The target is a bacterial acetyltransferase.

Target sequence: MKKFIQNYLNRISYSQETSPNVDTLKKLQEHHLFHVPFENLDIHNHKKLSLNKENLYTKIVEQRRGGFCYELNGLFFLLLKELGFNAKMISACVYNNTKKEYGPEFDHLAIIVNLPQGEYLVDVGFGDFTLHPLKLTLEEKVNDPFGDFIFEETHQGSFTLYKIEGTTKTPQYSFTKTARQLEEFEGMCHYHQTSPDSHFTQKRLISIPVKNGRITISGDVLIKTENGIVSKSTLENEEAFQDVLMQYFK

Starting nanobody, numbered sequentially along the chain: EVQLVESGGGLVQPGGSLRLSCAASGFTISNFIMGWFRQAPGQEREFVALISWDSGSTDYSDSARGRFTISRDNAKNTVYLQMNSLKPEDTGVYFCAAWEVYRRDRRKLRLYWGQGTQVTVSS

Modelled complex:
């Protein structure tokens, strides 16, 4: 087994079989999500994000950091490819629920995996989202531990994923199945690092699921969800922020 | 029709300099993030440099930082890559890229590629 594969699997505490099947895919995504947080901290520490494969490995695996959507899904795609999965990266346009508008192409990077059972949407980089791969079956509710979802074909070859909460259906992002290369995301990655119009330049964000909930820092607010109960507290200073990082995000 | 045309490539000795140009037609680059990529034979295309439209910010690969400078001239609809202190490992085909960041049509970001220009660094 290649050193890259072994070290990545160790990073996410995965020690089971690695055969490229649906069960393995589900477990890999789950292990990744519980060990690798979503974060935009480098943007706010004036460290440029690199989509160079070696730099992604160093940051996420060796330095045990989290990352931004391009970094997380970009590196996870490489793991899946090395394990023999039939995977491709895709471009997604993220829905802004406040503006009721979709963002541009390359706003988000996600993964499609083709298996004998069908196509699966795989995403470890969208933050508070799914725990497991979603089988891409149109007009059929997909139950996930983190919520219920449904896919619609909104134009020929163009799909939209919705989250269902009670009677409410909320768009998450739209995409096509066009295979993309990591370099195609460099422009939007730069945009999200530098533009005052991007949500990601506005405040620090780091988030990870935990057993029965989620821990998030948004700006100076610590948000903990445990057994359906949400608590919020203000981080008074940089020392408090660093203490919480060490306690919950390693 | 949208087109990016690179020029300025050629043969140069190690330590030499080249200035690449990328002329755009069919659109105006003022609303675009512009970039340069390169590809050596048998290798994947790799990022070299980019420049934003809105803040004048730039980014460079580790191998390019300190030696290459990306710039743009919106009036001439052209982006440049000044390459100094060239090394044999800089050899490859250099591609111009453009990411459209449209405020009016935020649902579509288009990525355009040029055909490439050959840069060869050898003694």
């Amino acid at each position: 087994m290649k050193k890259f594969i072994q070290n990545y699997l160790n990073r996410i505490s995965y020690s089971q079989e690695t055969s490229p099947n649906v069960d393995t895919l589900k477990k890999l995504q789950e292990h990744h999500l519980f060990h690798v947080p979503f974060e935009n901290l480098d943007i706010h520490n004036h460290k440029k994000l690199s989509l160079n494969k070696e730099n992604l490995y160093t940051k996420i695996v060796e330095q045990r950091r989290g990352g931004f959507c391009y970094e997380l899904n970009g590196l996870f795609f490489l793991l899946l490819k090395e394990l023999g999965f039939n995977a491709k990266m895709i471009s997604a346009c993220v829905y802004n629920n406040t503006k009721k508008e979709y963002g541009p192409e390359f706003d988000h990077l996600a993964i499609i995996v083709n298996l004998p059972q069908g196509e699966y949407l795989v995403d470890v980089g969208f933050g508070d989202f799914t725990l497991h791969p979603l089988k891409l079956t149109l007009e059929e509710k997909v139950n996930d531990p983190f919520g219920d979802f449904i896919f619609e074909e909104t134009h020929q070859g163009s799909f939209t994923l919705y989250k269902i909460e009670g009677t409410t259906k909320t768009p998450q992002y739209s995409f096509t199945k066009t295979a993309r290369q990591l370099e195609e995301f460099e422009g939007m990655c730069h945009y999200h690092q530098t533009s005052p119009d991007s949500h990601f330049t506005q405040k620090r964000l780091i988030s990870i699921p935990v057993k029965n909930g989620r821990i998030t820092i948004s700006g100076d607010v610590l948000i903990k969800t445990e057994n359906g109960i949400v608590s919020k507290s203000t981080l008074e200073n940089e020392e408090a922020f660093q203490d919480v990082l060490m306690q919950y995000f390693k | 029709e949208v087109q990016l045309v690179e020029s300025g490539g050629g043969l140069v000795q190690p330590g030499g300099s080249l200035r690449l140009s990328c002329a755009a037609s069919g659109f105006t680059i003022s609303n675009f993030i512009m970039g340069w990529f390169r590809q050596a034979p048998g290798q994947e295309r790799e990022f070299v440099a980019l420049i934003s439209w809105d803040s004048g910010s730039t980014d460079y690969s580790d191998s390019a930082r300190g030696r290459f400078t990306i710039s743009r001239d919106n009036a001439k609809n052209t982006v440049y890559l000044q390459m100094n202190s060239l090394k044999p490992e800089d050899t490859g085909v250099y591609f111009c890229a453009a990411w459209e960041v449209y405020r009016r049509d935020r649902r579509k970001l288009r990525l355009y590629w040029g055909q490439g220009t050959q840069v060869t660094v050898s003694s």

All structures and changes in binding described here are computational predictions, unconfirmed by measurement.

The first design mutates the binder from L to P at position 109, where the CDR3 leucine rests against target P104 and E105. The mutation is predicted to help binding. Proline only grazes target E105, so contacts do not explain the gain, although its ring may stiffen the loop. This design becomes the template, the best so far and the base for further mutations.

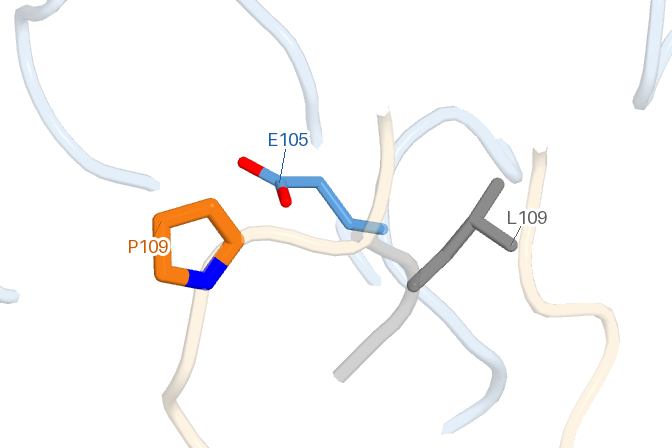
L to P at position 109 near target E105, with the old binder laid onto the new pose (old side chain gray, new orange, target residues blue). Throughout, dashed lines are the polar contacts of just the one model drawn; the description keeps to bonds found in a majority of the models.

The next mutation is S to E at position 52, a CDR2 serine that lightly touches target H190. Predicted affinity falls, and the template is kept. Glutamate lies against target H190 and hydrogen-bonds to T194, added contacts that leave the loss unexplained.

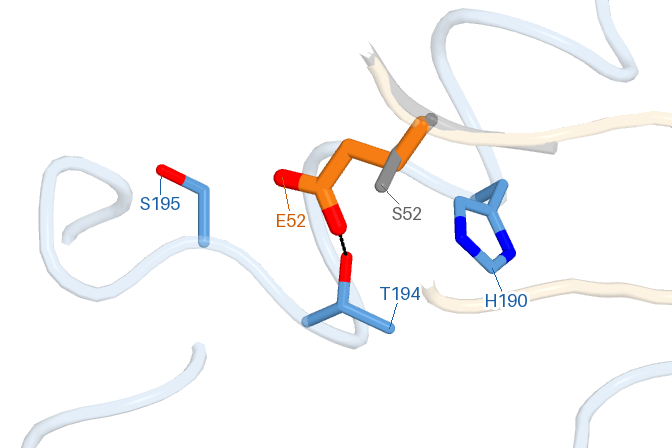
S to E at position 52, with target H190, T194 and S195.

Also in CDR2, L to H at position 50 replaces a leucine packed against target E186 and H190. This binder is expected to hold the target far less well than the template. No reliable pose emerges, but a polar ring may be poorly suited to the space that leucine fills.

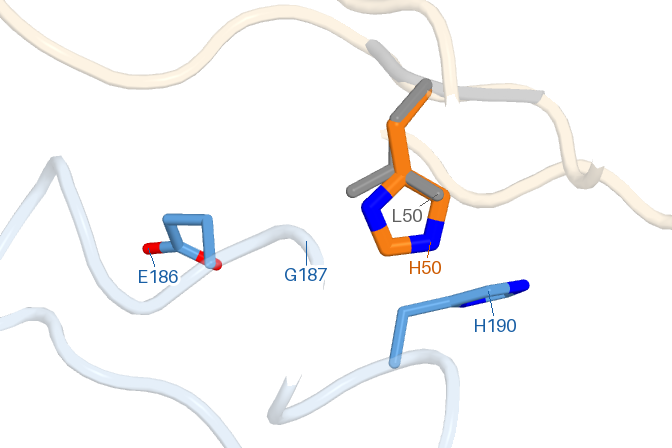
L to H at position 50, laid onto the template's pose, with target E186, G187 and H190.

Four mutations are then combined: S to E at position 52, Y to R at 102, R to E at 104 and R to S at 110. Binder S52 brushes target H190, and binder R110 meets target E105 through packing and its own backbone hydrogen bond; the other two lack steady contacts. The modelled complex is tighter, and this design becomes the template. E52 hydrogen-bonds to target T194, and the S110 side chain to the backbone of target E105, while positions 102 and 104 remain unengaged. Binder I33, T58 and D62 gain contacts with target H190, K48 and N55, respectively. The short serine may suit the nearby backbone, but no mutation can be credited alone.

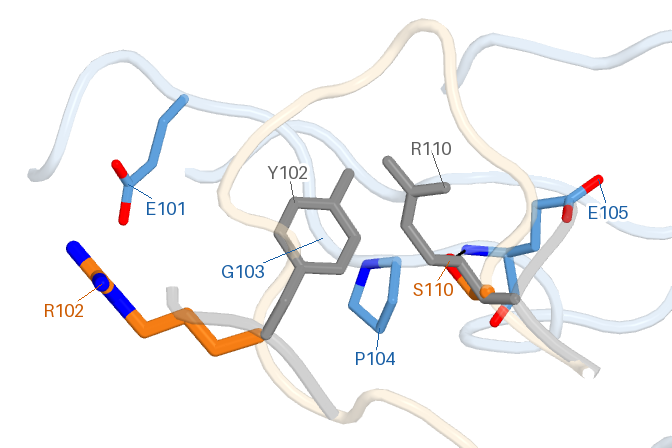
R to S at position 110 and Y to R at 102, with target E101, G103, P104 and E105.

The following design carries S to N at position 57, W to N at 99, V to F at 101 and R to T at 106. In the template, S57 hydrogen-bonds to target H190, and W99 bonds to the backbone of target E184 while covering E184, E186 and G187. Binder V101 contacts target M188 and Y191, and binder R106 contacts target Y102 and S174. Together the mutations are predicted to hurt binding severely. The binder cannot be placed with confidence; losing the broad tryptophan ring is a plausible cause, though not an isolated one.

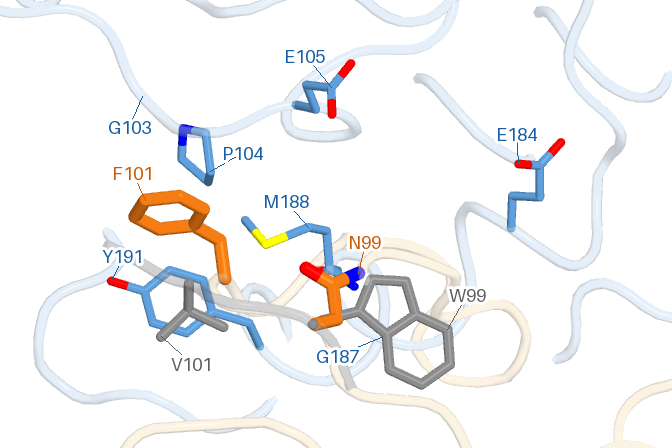
V to F at position 101 and W to N at 99, laid onto the template's pose, near target E184, G187, M188 and Y191.

Another combination is I to L at position 33, S to R at 57, R to G at 102 and R to S at 103. Binder I33 lies against target G187, H190 and Y191. Of the others, S57 bonds to target H190, R102 has no steady partner, and R103 skims target G103. Computed affinity goes down. L33 retains only target G187, R57 turns to target T194, and neither G102 nor S103 engages. Despite some gains elsewhere, hydrogen bonds to target K48 and N55 disappear, which with the reduced packing may account for the decline.

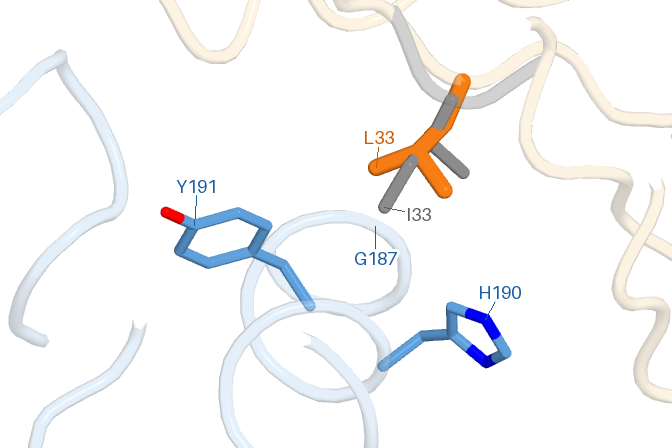
I to L at position 33, with target G187, H190 and Y191.

The mutation L to Q at position 111 alters a CDR3 leucine seated against target F106 and E184. The resulting binder is predicted to attach far more weakly than the template. Glutamine keeps both neighbours and bonds to the backbone of target E184, but the pose shifts and contacts with target H190 and K48 are lost. The aromatic target F106 probably prefers a nonpolar partner.

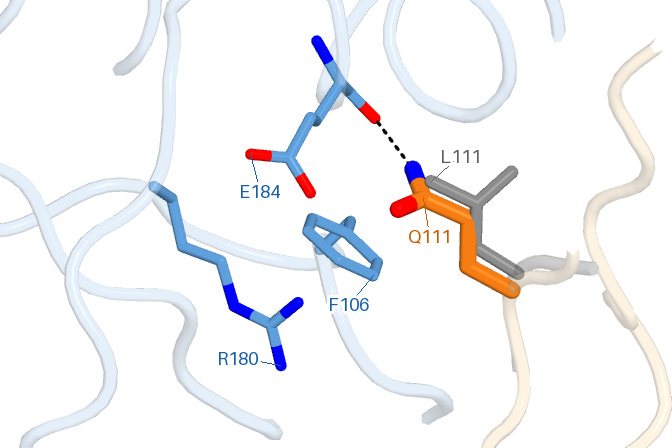
L to Q at position 111, with target F106, R180 and E184.

Within CDR3, the next design makes E to R at position 100, E to R at 104, P to D at 109 and S to R at 110. Binder E100 and P109 graze target P104 and E105, respectively; binder E104 is unengaged, and S110 bonds to the backbone of target E105. The computed complex is much less tight than the template's. R110 lies against target P104 and E105 without that bond, and the other new residues make little or no contact. The missing bond may contribute, as may binder R65 approaching the like-charged target K48.

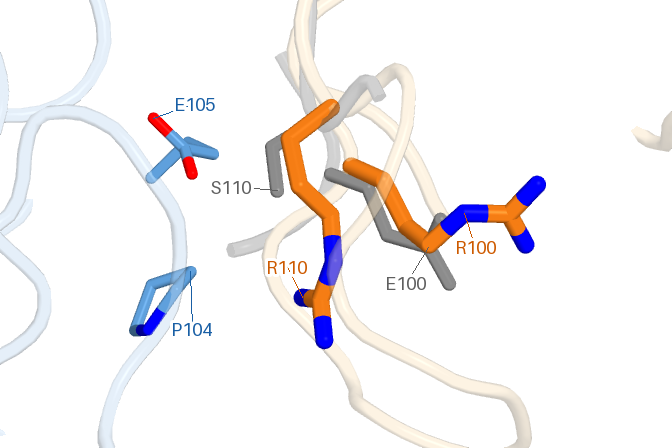
S to R at position 110 and E to R at 100, with target P104 and E105.

On its own, S to K at position 110 replaces the same serine, which packs and hydrogen-bonds at target E105. It is predicted to harm binding greatly. Lysine scarcely reaches that glutamate, and binder R106 loses its bond to target S174. A long, positive side chain apparently cannot replace serine's backbone interaction, even beside an acidic residue.

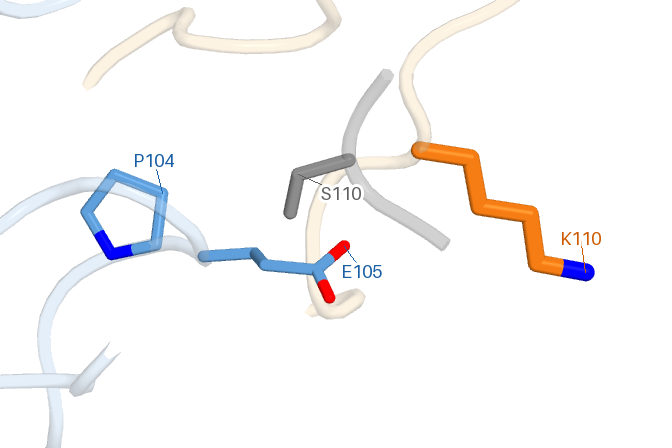
S to K at position 110, with target P104 and E105.

The next set comprises S to E at position 57, D to N at 59, R to Y at 106 and S to D at 110. The original residues contact, in order, target H190, K48, Y102 with S174, and E105; binder D59 also sits near the like-charged target E186. Predicted affinity drops. E57 loses the bond to target H190, N59 bonds to the backbone of target L49, Y106 moves to target H155, and D110 preserves serine's contacts. The new bonds may not repay those lost, although the individual effects cannot be separated.

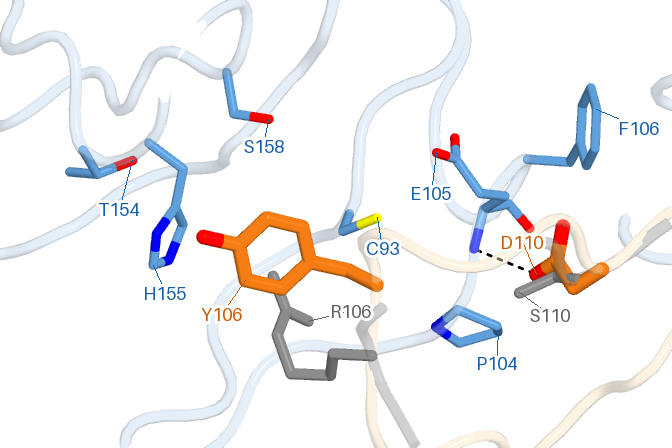
R to Y at position 106 and S to D at 110, near target C93, P104, E105 and H155.

In CDR2, T to W at position 58 replaces a threonine whose backbone hydrogen-bonds to target K48. This binder is expected to hold about as well as the template, which is retained. Tryptophan only brushes target H190, and binder E52 takes over from I33 in packing there, suggesting a roughly even exchange.

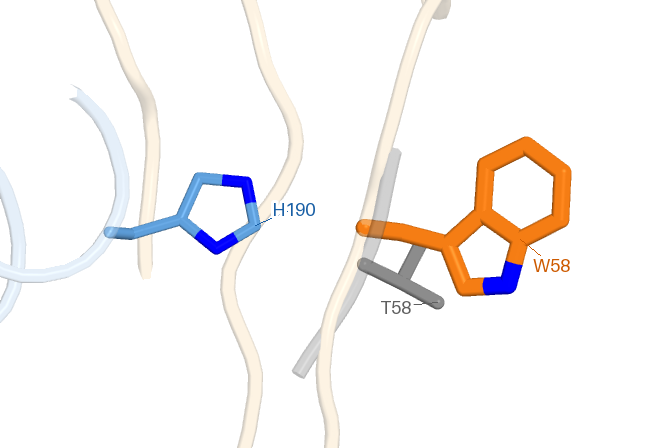
T to W at position 58, with target H190.

In CDR1, M to S at position 34 changes a residue without steady target contact. The modelled complex binds more tightly, and this design becomes the template. Serine is equally unengaged, so any effect is presumably indirect. Binder F47 gains packing and a backbone hydrogen bond with target E183, and binder E52 settles against target H190, while binder I33 and D62 lose contacts.

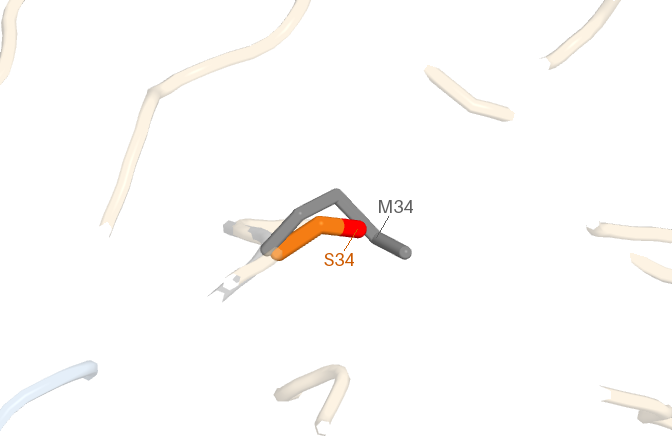
M to S at position 34, with no target residue close enough to draw.

The next design joins L to F at position 50, S to W at 57, P to E at 109 and S to D at 110. Binder L50 contacts target E186 and H190, binder S57 bonds to that histidine, and the other two meet target E105. The combination is predicted to impair binding severely. It yields no dependable pose; two larger aromatic residues may crowd target H190, but this is conjecture.

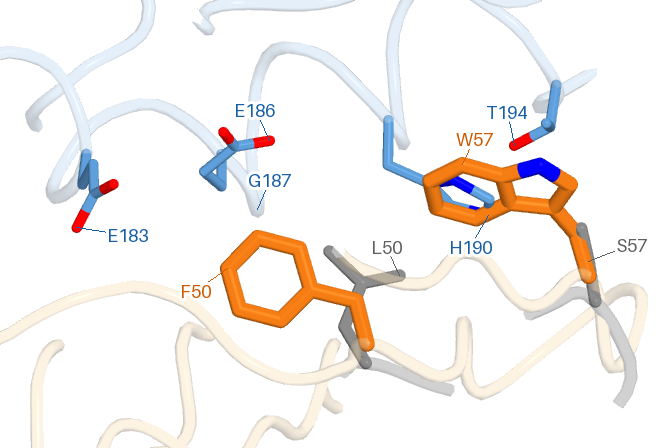
L to F at position 50 and S to W at 57, laid onto the template's pose, near target E186, H190 and T194.

The mutation P to A at position 109 removes a proline in slight contact with target E105. Computed affinity is essentially flat, and proline stays. Alanine has no steady contact, while binder D62 regains its bond to target N55. Proline's rigidity therefore seems dispensable in this template.

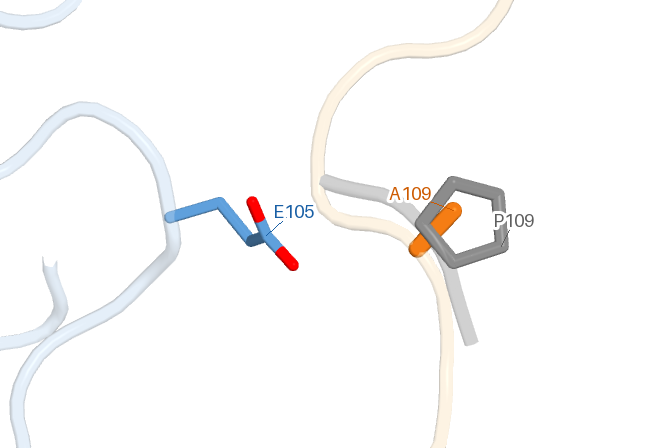
P to A at position 109, with target E105.

With L to F at position 111, the leucine against target F106 and E184 becomes aromatic. This binder is predicted to attach about as well as the template, and leucine is kept. Phenylalanine retains only target F106, consistent with nonpolar character mattering more here than exact shape.

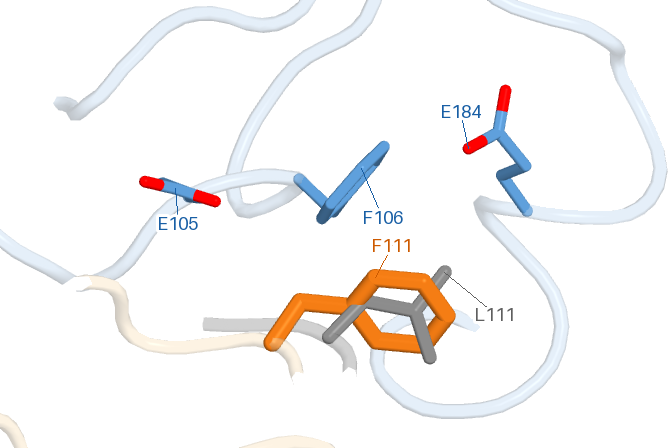
L to F at position 111, with target E105, F106 and E184.

The best design overall carries M to S at position 34, S to E at 52, Y to R at 102, R to E at 104, L to P at 109 and R to S at 110. It is predicted to bind far better than the starting nanobody, through a confidently modelled interface.

Final sequence: EVQLVESGGGLVQPGGSLRLSCAASGFTISNFISGWFRQAPGQEREFVALIEWDSGSTDYSDSARGRFTISRDNAKNTVYLQMNSLKPEDTGVYFCAAWEVRREDRRKPSLYWGQGTQVTVSS

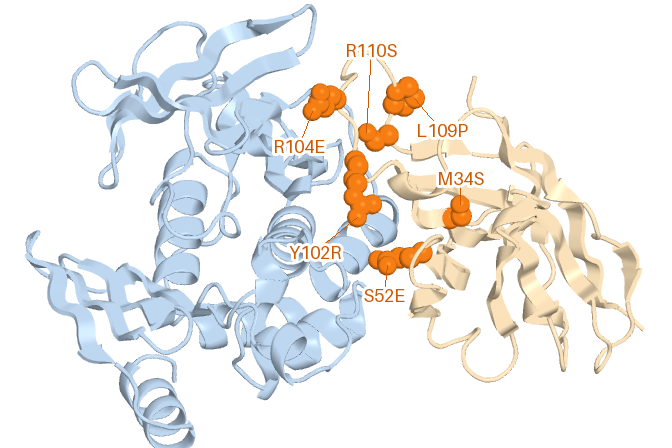
The final complex, with the target pale blue, the binder pale orange and side chains that differ from the start as orange spheres.

For this target, the predictions favor a binder that covers the largely helical stretch from E183 to T194 with nonpolar and aromatic side chains, here I33, F37, F47, L50, W99 and V101. Binder position 111 suits leucine or phenylalanine beside target F106. Polar contacts surround this patch: binder S57 with target H190, E52 with target T194 and S110 with the backbone of target E105, plus salt bridges from binder D59 and R102 to target K48 and D197. Binder E52 is favored only in combination, whereas serine at 34 and proline or alanine at 109 serve with little direct contact. The predictions argue against histidine at 50, glutamine at 111 and long, positive side chains at 110, and, less conclusively, against replacing S57 or W99.